# Reshaping a minibinder against a Wolbachia tetratricopeptide repeat protein

Let's begin with a phenylalanine. It sits on a helix in the middle of our binding site, offering its ring to a partner, with nonpolar neighbours close by and charged residues farther out. It belongs to our target, a tetratricopeptide repeat protein from an unclassified Wolbachia.

Here is the target: MFERVSPVFEKHYGSGHIQVAKLLVSHGGTHGDLGDHKEKKELLEQAFPIFEEHYGPDHPEVAKLLADLCEVYGTLGDHKKQQESFARAVSIFKEHQSPNHF

And here is our starting minibinder, 85 residues long: MDLEELAEELEEALEALDNGKYKKDDKEYFQPILDKLEAFAKNFNFEEDEDEPESETEIITLMQKVLKKVMDYLEELEEKEEKKQ

Predicted structure:
């Protein structure tokens, strides 16, 4: 039931590493499925600056995380952050569709 | 902005994405959807009318669902390009 992979990854890679951030996102999804939306938000918010630093602010992986944040902000009633996350995610995906950018 | 019309378009897009109705290389279908999502996000304003948030919240939720489906579809396109070796 509880997968205790996160502490091992933190010892091996450090808490600021992209692999730890990806695990935080995965655990946030599990909490969201269980209805723990505040915990999901906290985990995704913790992962987000690591994603930005690793991928850059305009990378599709950052847009995916922004979409997840948008969903959790909407569930928790933070509509301003919901709108901001959504608009940014869409903007990144529009740029990703450009043939010359990949 | 006509929210009812936008909601209908988004629901149609979700259905098409769920059924795999459009080809993986059909960017012409997704670009208009992304343009509409971006235009709505730029014109959307929660701060001034908190008494209207229900219909706007529903539209944003639907837009989130569409965005997530489009992202999943784009990932599938990248994977399928690797399979042709």
């Amino acid at each position: 039931m509880f997968e205790r992979v996160s502490p091992v990854f933190e010892k091996h890679y450090g808490s600021g590493h992209i692999q730890v951030a990806k695990l935080l996102v995965s655990h946030g999804g599990t909490h969201g499925d269980l209805g723990d939306h505040k915990e999901k938000k906290e985990l995704l918010e913790q992962a987000f600056p690591i994603f930005e630093e690793h991928y850059g602010p305009d990378h599709p992986e950052v847009a995916k995380l922004l979409a997840d944040l948008c969903e959790v902000y909407g569930t928790l009633g933070d509509h301003k952050k919901q709108q901001e996350s959504f608009a940014r995610a869409v903007s990144i995906f529009k740029e990703h569709q450009s043939p010359n950018h990949f | 902005m006509d929210l009812e019309e936008l909601a209908e378009e988004l629901e149609e897009a979700l259905e098409a994405l769920d059924n795999g109705k459009y080809k993986k290389d059909d960017k012409e279908y997704f670009q208009p959807i992304l343009d509409k999502l971006e235009a709505f996000a730029k014109n959307f304003n929660f701060e001034e009318d908190e008494d209207e948030p229900e219909s706007e919240t529903e539209i944003i939720t639907l837009m989130q669902k569409v965005l997530k489906k489009v992202m999943d579809y784009l990932e599938e396109l990248e994977e399928k390009e690797e399979k042709k070796q």

That phenylalanine is the target's F86, and the binder faces it with its second and third helices. Every structure and outcome we discuss is computed, not measured. Each step makes replacements in the best binder so far, which I call the parent sequence.

## 1. L34Q, E38Q, F46N and I60T

On binder helix 2, L34 rests against target Q97, E38 touches target V90 and pairs with K94, and F46 meets target H79 and Q83. On helix 3, I60 touches target Q82.

Introducing these replacements sharply decreases predicted affinity. The binder can no longer be placed reliably on the target. Turning three hydrophobic side chains polar while removing a charge probably takes away too much, though we cannot apportion the blame.

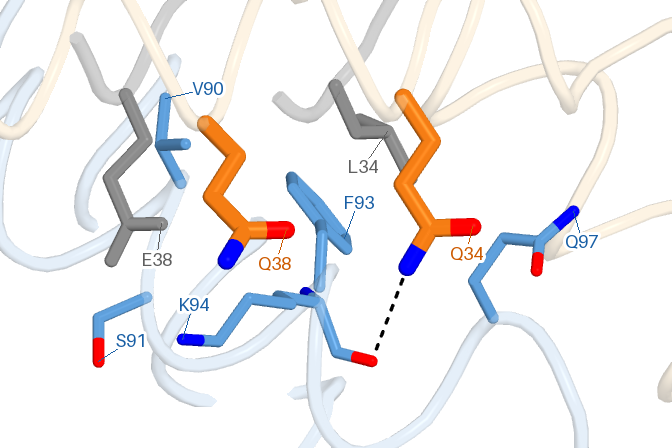
Binder replacements L34Q and E38Q, old side chains in gray and new in orange, with target V90, K94 and Q97 in blue. Dashes in these pictures mark polar contacts in a single prediction; some don't hold up in repeat predictions, and the text doesn't count them.

## 2. D35P, A41P, E47W and I60P

Binder D35 and E47 form salt bridges with target K94 and K80, respectively. Binder A41 sits against target F86 and A87, and I60 against target Q82.

If these replacements go ahead, the parent sequence is predicted to remain the better binder by far. No trustworthy bound arrangement emerges. Proline lacks the backbone hydrogen that a helix needs, so three of them plausibly disrupt both binding helices.

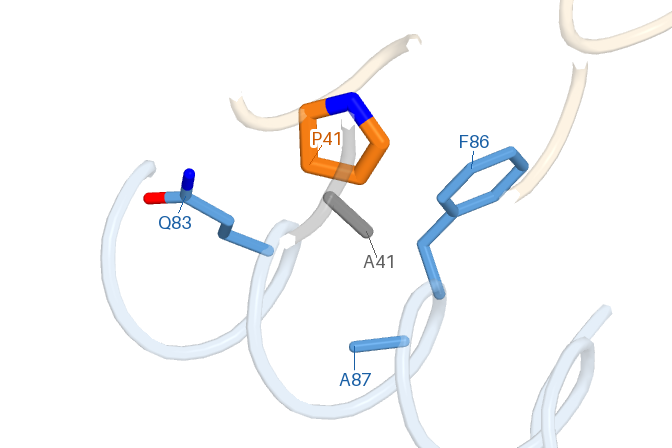
Binder A41P with target Q83, F86 and A87.

## 3. F46Y

Now we add just a hydroxyl to the binder ring that touches target H79 and Q83.

Honestly, the F46Y mutant looks like a wash in the prediction, so the parent sequence stays. Tyrosine keeps the H79 contact and eases away from Q83, suggesting that either ring serves here.

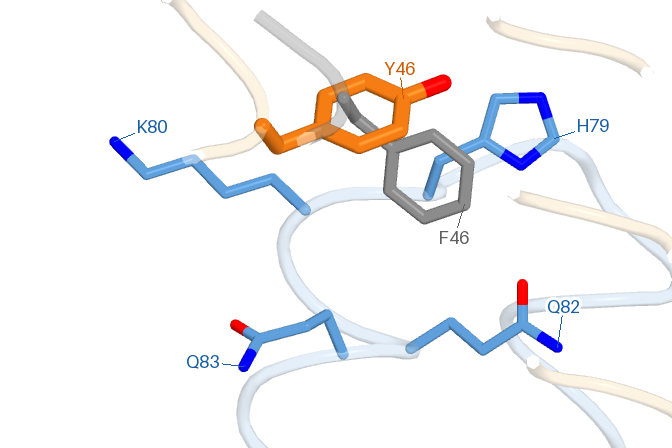
Binder F46Y with target H79, K80 and Q83.

## 4. F46Y, M63L, Q64R and E78R

That tyrosine returns with three replacements on helix 3. There, M63 touches target F86, Q64 lies against target C70 and E71, and E78 grazes target H96.

In the model, this set renders the binder far less sticky, with no dependable placement on the target. Since F46Y alone is neutral, I suspect helix 3. Arginine may be too bulky at position 64, but nothing isolates it.

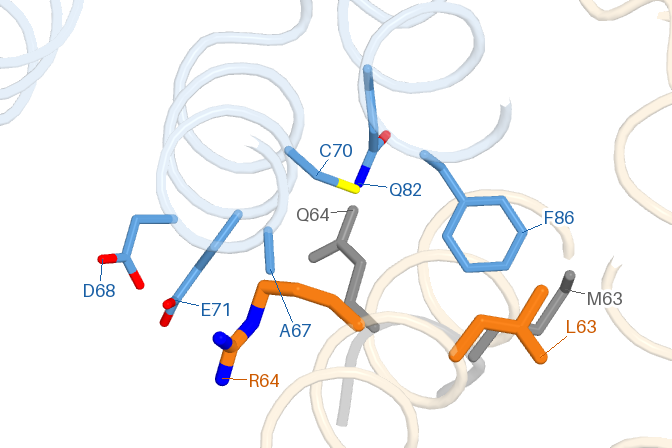
Binder Q64R and M63L with target C70, E71 and F86.

## 5. Q64T

Here the binder's glutamine beside target C70 and E71 becomes a shorter, branched threonine.

Introducing Q64T increases predicted affinity, and we carry it forward. Threonine keeps both contacts and adds target A67. Meanwhile, binder I60 reaches target F86 as binder L67 lets go of it. A compact side chain may let the helix settle more comfortably.

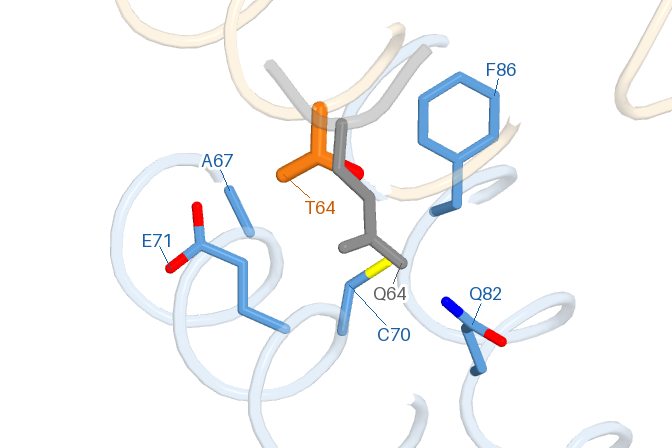
Binder Q64T with target A67, C70 and E71.

## 6. Q31M, F46Y, T57I and I60L

On helix 2, Q31 only brushes target K94 and Q97, while F46 meets target H79 and Q83. On helix 3, T57 touches target G74 and hydrogen-bonds to H79, and I60 contacts target Q82 and F86.

With these replacements, the parent sequence is predicted to be outperformed, so all four stay. M31 leans on target Q97, Y46 and I57 both touch target H79, and Y46 makes a backbone hydrogen bond with target Q83. L60 also reaches Q83, and binder L67 regains target F86. Better nonpolar packing probably outweighs the hydrogen bond lost at position 57, but the credit is shared.

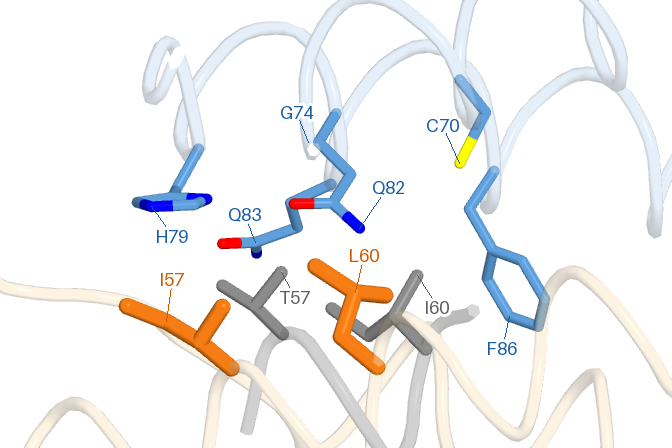
Binder I60L and T57I with target H79, Q82, Q83 and F86.

## 7. T61N

Binder T61, on helix 3, hydrogen-bonds to target Q82, and we swap it for asparagine.

The T61N mutant looks level with the parent sequence in the prediction, and it is not adopted here. Asparagine preserves the bond, binder T64 gains its own to Q82, and binder M71 reaches target A67. Notice that extra contacts need not mean a better design.

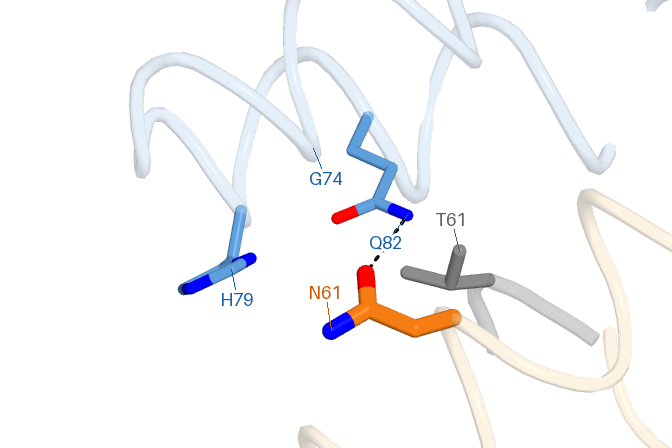
Binder T61N with target G74, H79 and Q82.

## 8. D2T, D35V, F44L and M63G

Binder D2 lies in a loop with no steady partner. D35 pairs with target K94, F44 meets target Q83, and M63 touches target F86.

As modelled, these replacements leave the binder about as sticky as before, and none is kept. V35 touches K94 without a salt bridge, L44 touches Q83 but loses a backbone hydrogen bond, and G63 hardly reaches F86. New contacts from binder L67 and V70 to target F93 may offset those losses.

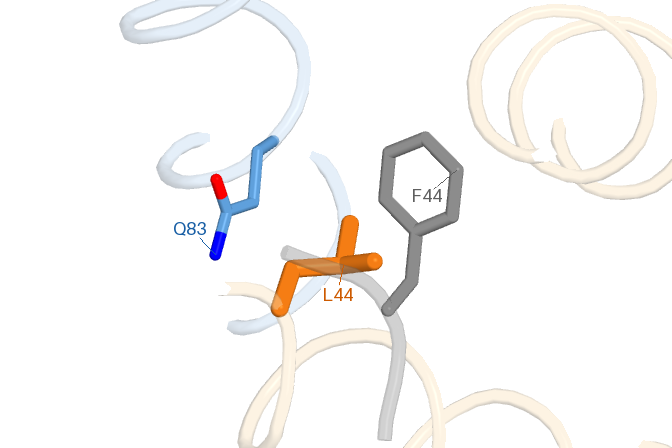
Binder F44L with target Q83.

## 9. K27F

Early in binder helix 2, K27 just skims target Q97. We put an aromatic ring there.

Introducing K27F decreases predicted affinity, so lysine stays. The ring does settle on Q97, but binder M31 shifts from there to target K94, L37 loses target V90, and L60 loses target F86. The gain at the edge seems to cost packing in the centre.

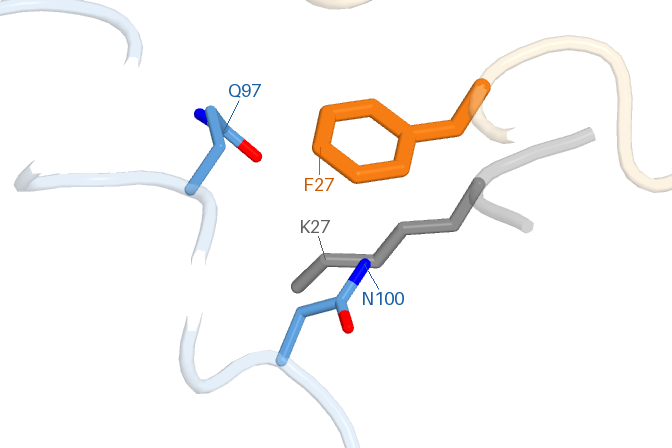
Binder K27F with target Q97 and N100.

## 10. A7K, E56Y, T61N and L74K

Neither A7 on helix 1 nor E56 on helix 3 steadily touches the target. Binder T61 bonds to target Q82, and L74 lies against target F93 and Q97.

If these go ahead, we expect the parent sequence to be outperformed, and all four are carried forward. Y56 hydrogen-bonds to target Q83, N61 keeps target Q82, and K7 still has no partner. K74 stays against target F93 while hydrogen-bonding to Q97 and the backbone of F102, a target residue that binder F30 now touches too. Lysine may suit this spot because it combines a greasy stem with a polar tip, although its contribution isn't isolated.

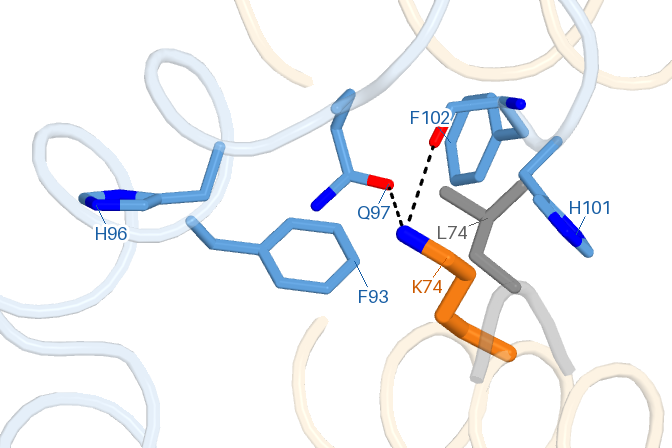
Binder L74K with target F93, Q97 and F102.

## 11. K27Q, K42R, I57M and L77F

Binder K27 now touches target F102, K42 touches target A87, and I57 touches target H79. L77, on helix 3, has no lasting contact.

Honestly, this mutant looks like a step backward in the prediction, and we leave it. M57 keeps H79, but Q27 only grazes target Q97 and S98, and R42 and F77 find no steady partner. Binder positions 27 and 30 both lose F102, so a looser hold on the target's terminal loop may contribute.

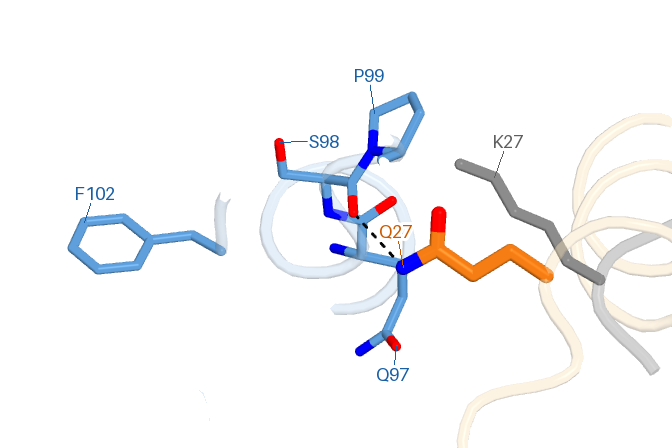
Binder K27Q with target Q97, S98 and F102.

## 12. I33L, F44L, Y56W and M63A

Binder I33, on helix 2, makes no regular contact. F44 has a backbone hydrogen bond with target Q83, Y56 also bonds to Q83, and M63 touches target F86.

In the model, this set makes the binder no more or less sticky, so the parent sequence stands. L33 stays uninvolved, L44 lies against Q83, and A63 still reaches F86. W56 trades its hydrogen bond for contact with target H79, while binder L60 shifts from H79 to F86. The gains and losses appear to cancel.

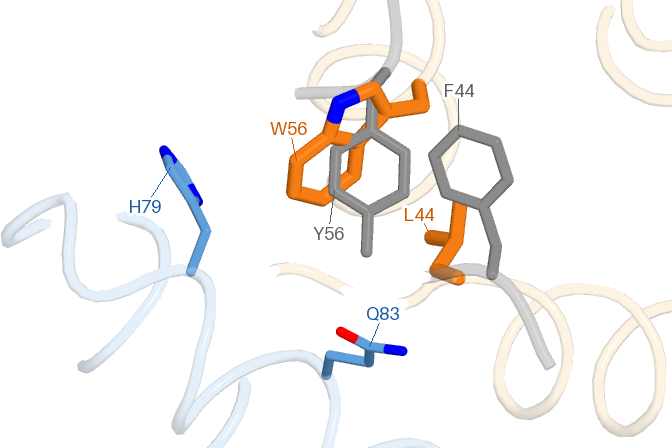
Binder F44L and Y56W with target H79 and Q83.

## 13. M71W

M71, on binder helix 3, nestles among target A63, A67 and F93. Tryptophan offers a larger, stiffer surface.

Introducing M71W lowers predicted affinity, and methionine stays. The ring adds target P60 and K64 but gives up A67. Contacts also reshuffle along helix 2, where binder F30 loses target F102. My inference is that the extra bulk changes how the whole binder sits.

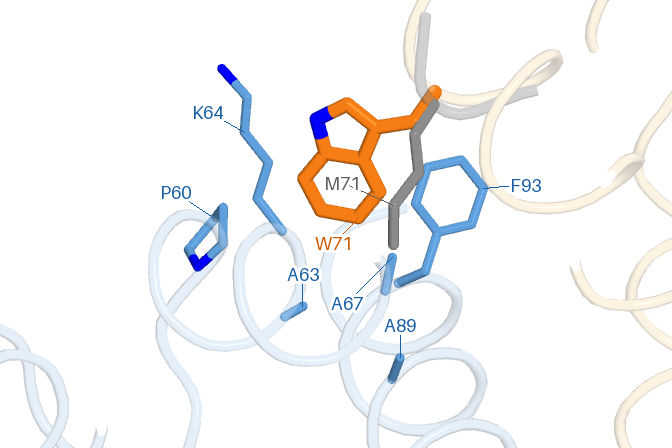
Binder M71W with target P60, A63, K64, A67 and F93.

## 14. A41S, Y46L, V70W and K74F

Binder A41 touches target F86 and A87, while Y46 now only skirts target H79, K80 and Q83. V70 meets target F93 and F102, and K74 lies on F93 while bonding to target Q97 and F102.

If these go ahead, the parent sequence is predicted to bind better, so we keep it. S41 preserves its contacts and L46 touches H79. W70 and F74 both touch F93 but lose F102, and the lysine's hydrogen bonds disappear. Those losses may explain the decline, though no single replacement is proven responsible.

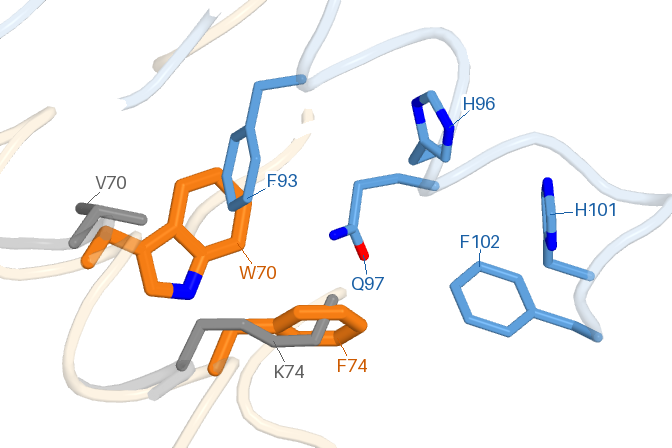
Binder K74F and V70W with target F93, Q97 and F102.

## 15. A41V

Back on helix 2, we enlarge the alanine that touches target F86 and A87 and shares a backbone hydrogen bond with Q83.

The A41V mutant looks like an improvement in predicted binding, and it becomes the parent sequence. Valine fits against all three residues, although that hydrogen bond goes. Farther away, binder M71 gains target A89 and L77 gains target F102, while K74 loses its bond to the F102 backbone. Valine probably fills space that alanine leaves empty.

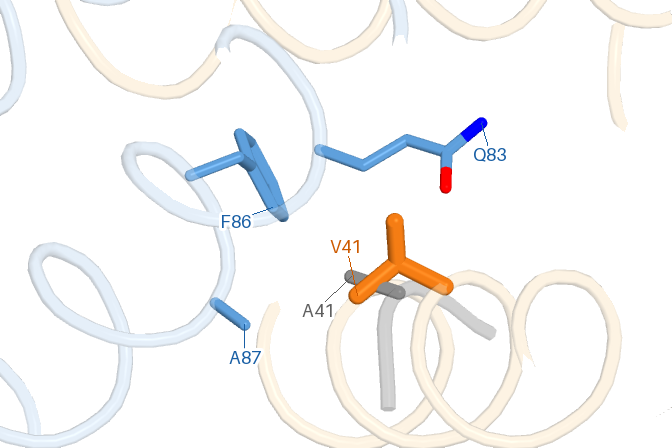
Binder A41V with target Q83, F86 and A87.

## 16. E38K

Binder E38 rests on target V90 and S91 and forms a salt bridge with K94. We reverse its charge.

As computed, E38K renders the binder less sticky, so glutamate stays. The lysine touches target A87 and V90 and hydrogen-bonds to S91, but the salt bridge is gone. Putting a positive charge near target K94 likely costs more than those contacts return.

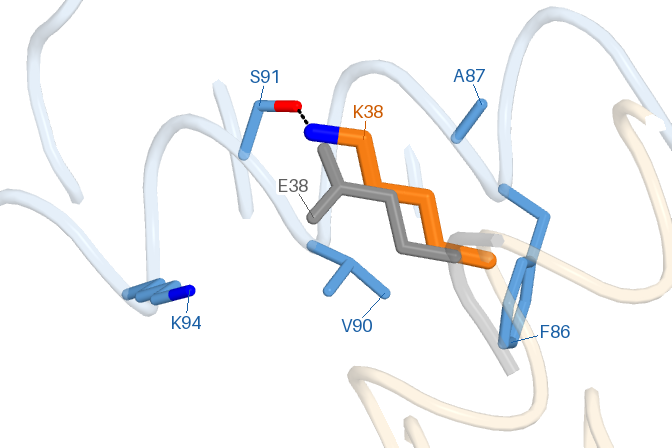
Binder E38K with target A87, V90, S91 and K94.

## 17. D35V

D35 is the binder's other acidic partner for target K94, and this time it becomes valine on its own.

Introducing D35V greatly decreases predicted affinity, and we keep aspartate. Valine touches K94 but cannot pair with its charge. Binder D26 also loses target F102, and K27 loses target S98 and H101. Remember that this replacement is tolerated in step 8. Its companions there may compensate, or the salt bridge may matter more now that it could be steadying contacts with the target's loop.

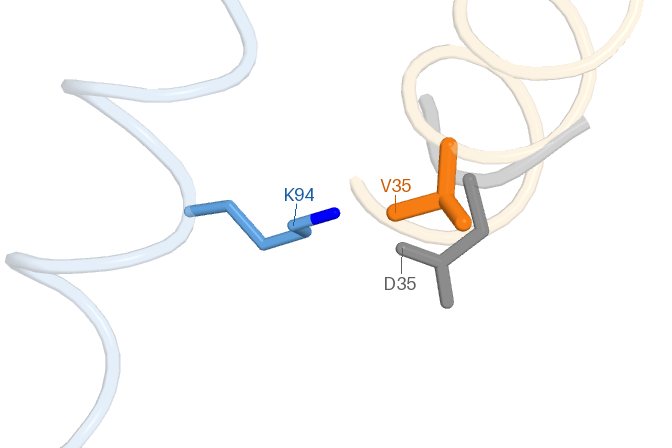
Binder D35V with target K94.

## 18. M63S

On helix 3, the binder's methionine against target F86 becomes a small, polar serine.

If M63S goes ahead, the parent sequence is expected to be the better binder, so methionine stays. Serine still touches F86, but binder D26, M31 and L60 lose target F102, K94 and H79, respectively. Glycine and alanine appear here in neutral combinations, so size alone may not explain this. A hydroxyl may suit the ring poorly, or those combinations may mask a cost.

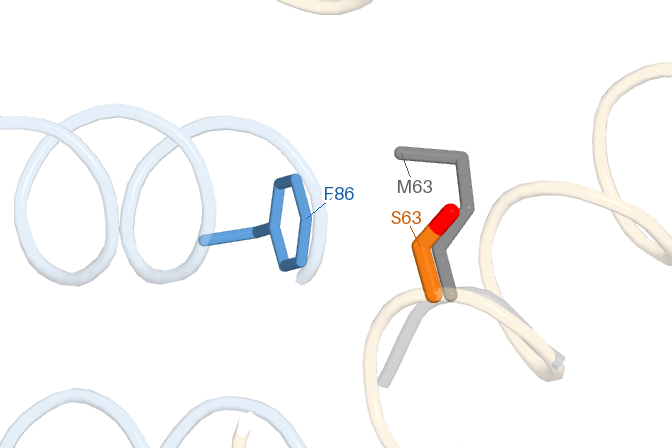
Binder M63S with target F86.

## What this target wants

The best design comes from step 15. It carries A7K, Q31M, A41V, F46Y, E56Y, T57I, I60L, T61N, Q64T and L74K. Its interface is confidently modelled, and it is predicted to bind far better than the start.

Here is its sequence: MDLEELKEELEEALEALDNGKYKKDDKEYFMPILDKLEAFVKNFNYEEDEDEPESYIEILNLMTKVLKKVMDYKEELEEKEEKKQ

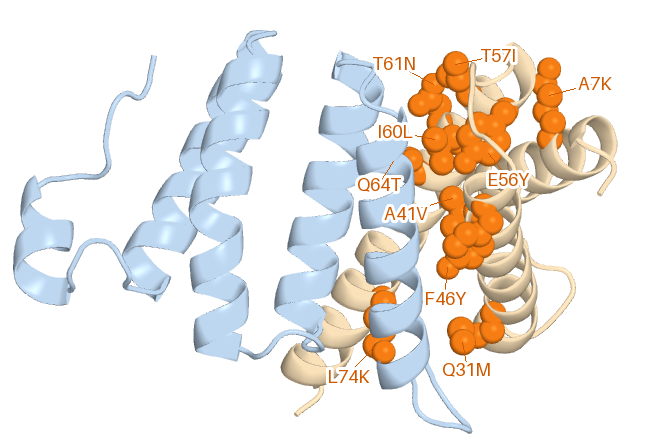
The whole final complex, with the target pale blue, the binder pale orange and side chains that differ from the start as orange spheres.

The predictions favor a nonpolar centre. Binder L37, V41, M63 and L67 surround target F86, while L34, V70 and M71 cover target F93. Fit matters: valine beats alanine at binder position 41, threonine beats glutamine at 64, and methionine beats tryptophan at 71 and serine at 63.

Around that centre, they favor complementary charges, especially acids at binder positions 35 and 38 facing target K94. Binder K68 pairs with target D68 and E71, and binder E75 with target K64, though neither position is varied. With support only from combined replacements, they also favor nonpolar I57 and L60 beside target H79, and hydrogen bonding from Y56 to target Q83. Toward the target's terminal loop, binder lysines at 27 and 74 supply both packing and hydrogen bonds.

What the predictions suggest avoiding is proline within the binding helices, several polar replacements of hydrophobic contacts at once, phenylalanine at binder position 27, extra bulk at 71, and the loss of either acid facing target K94.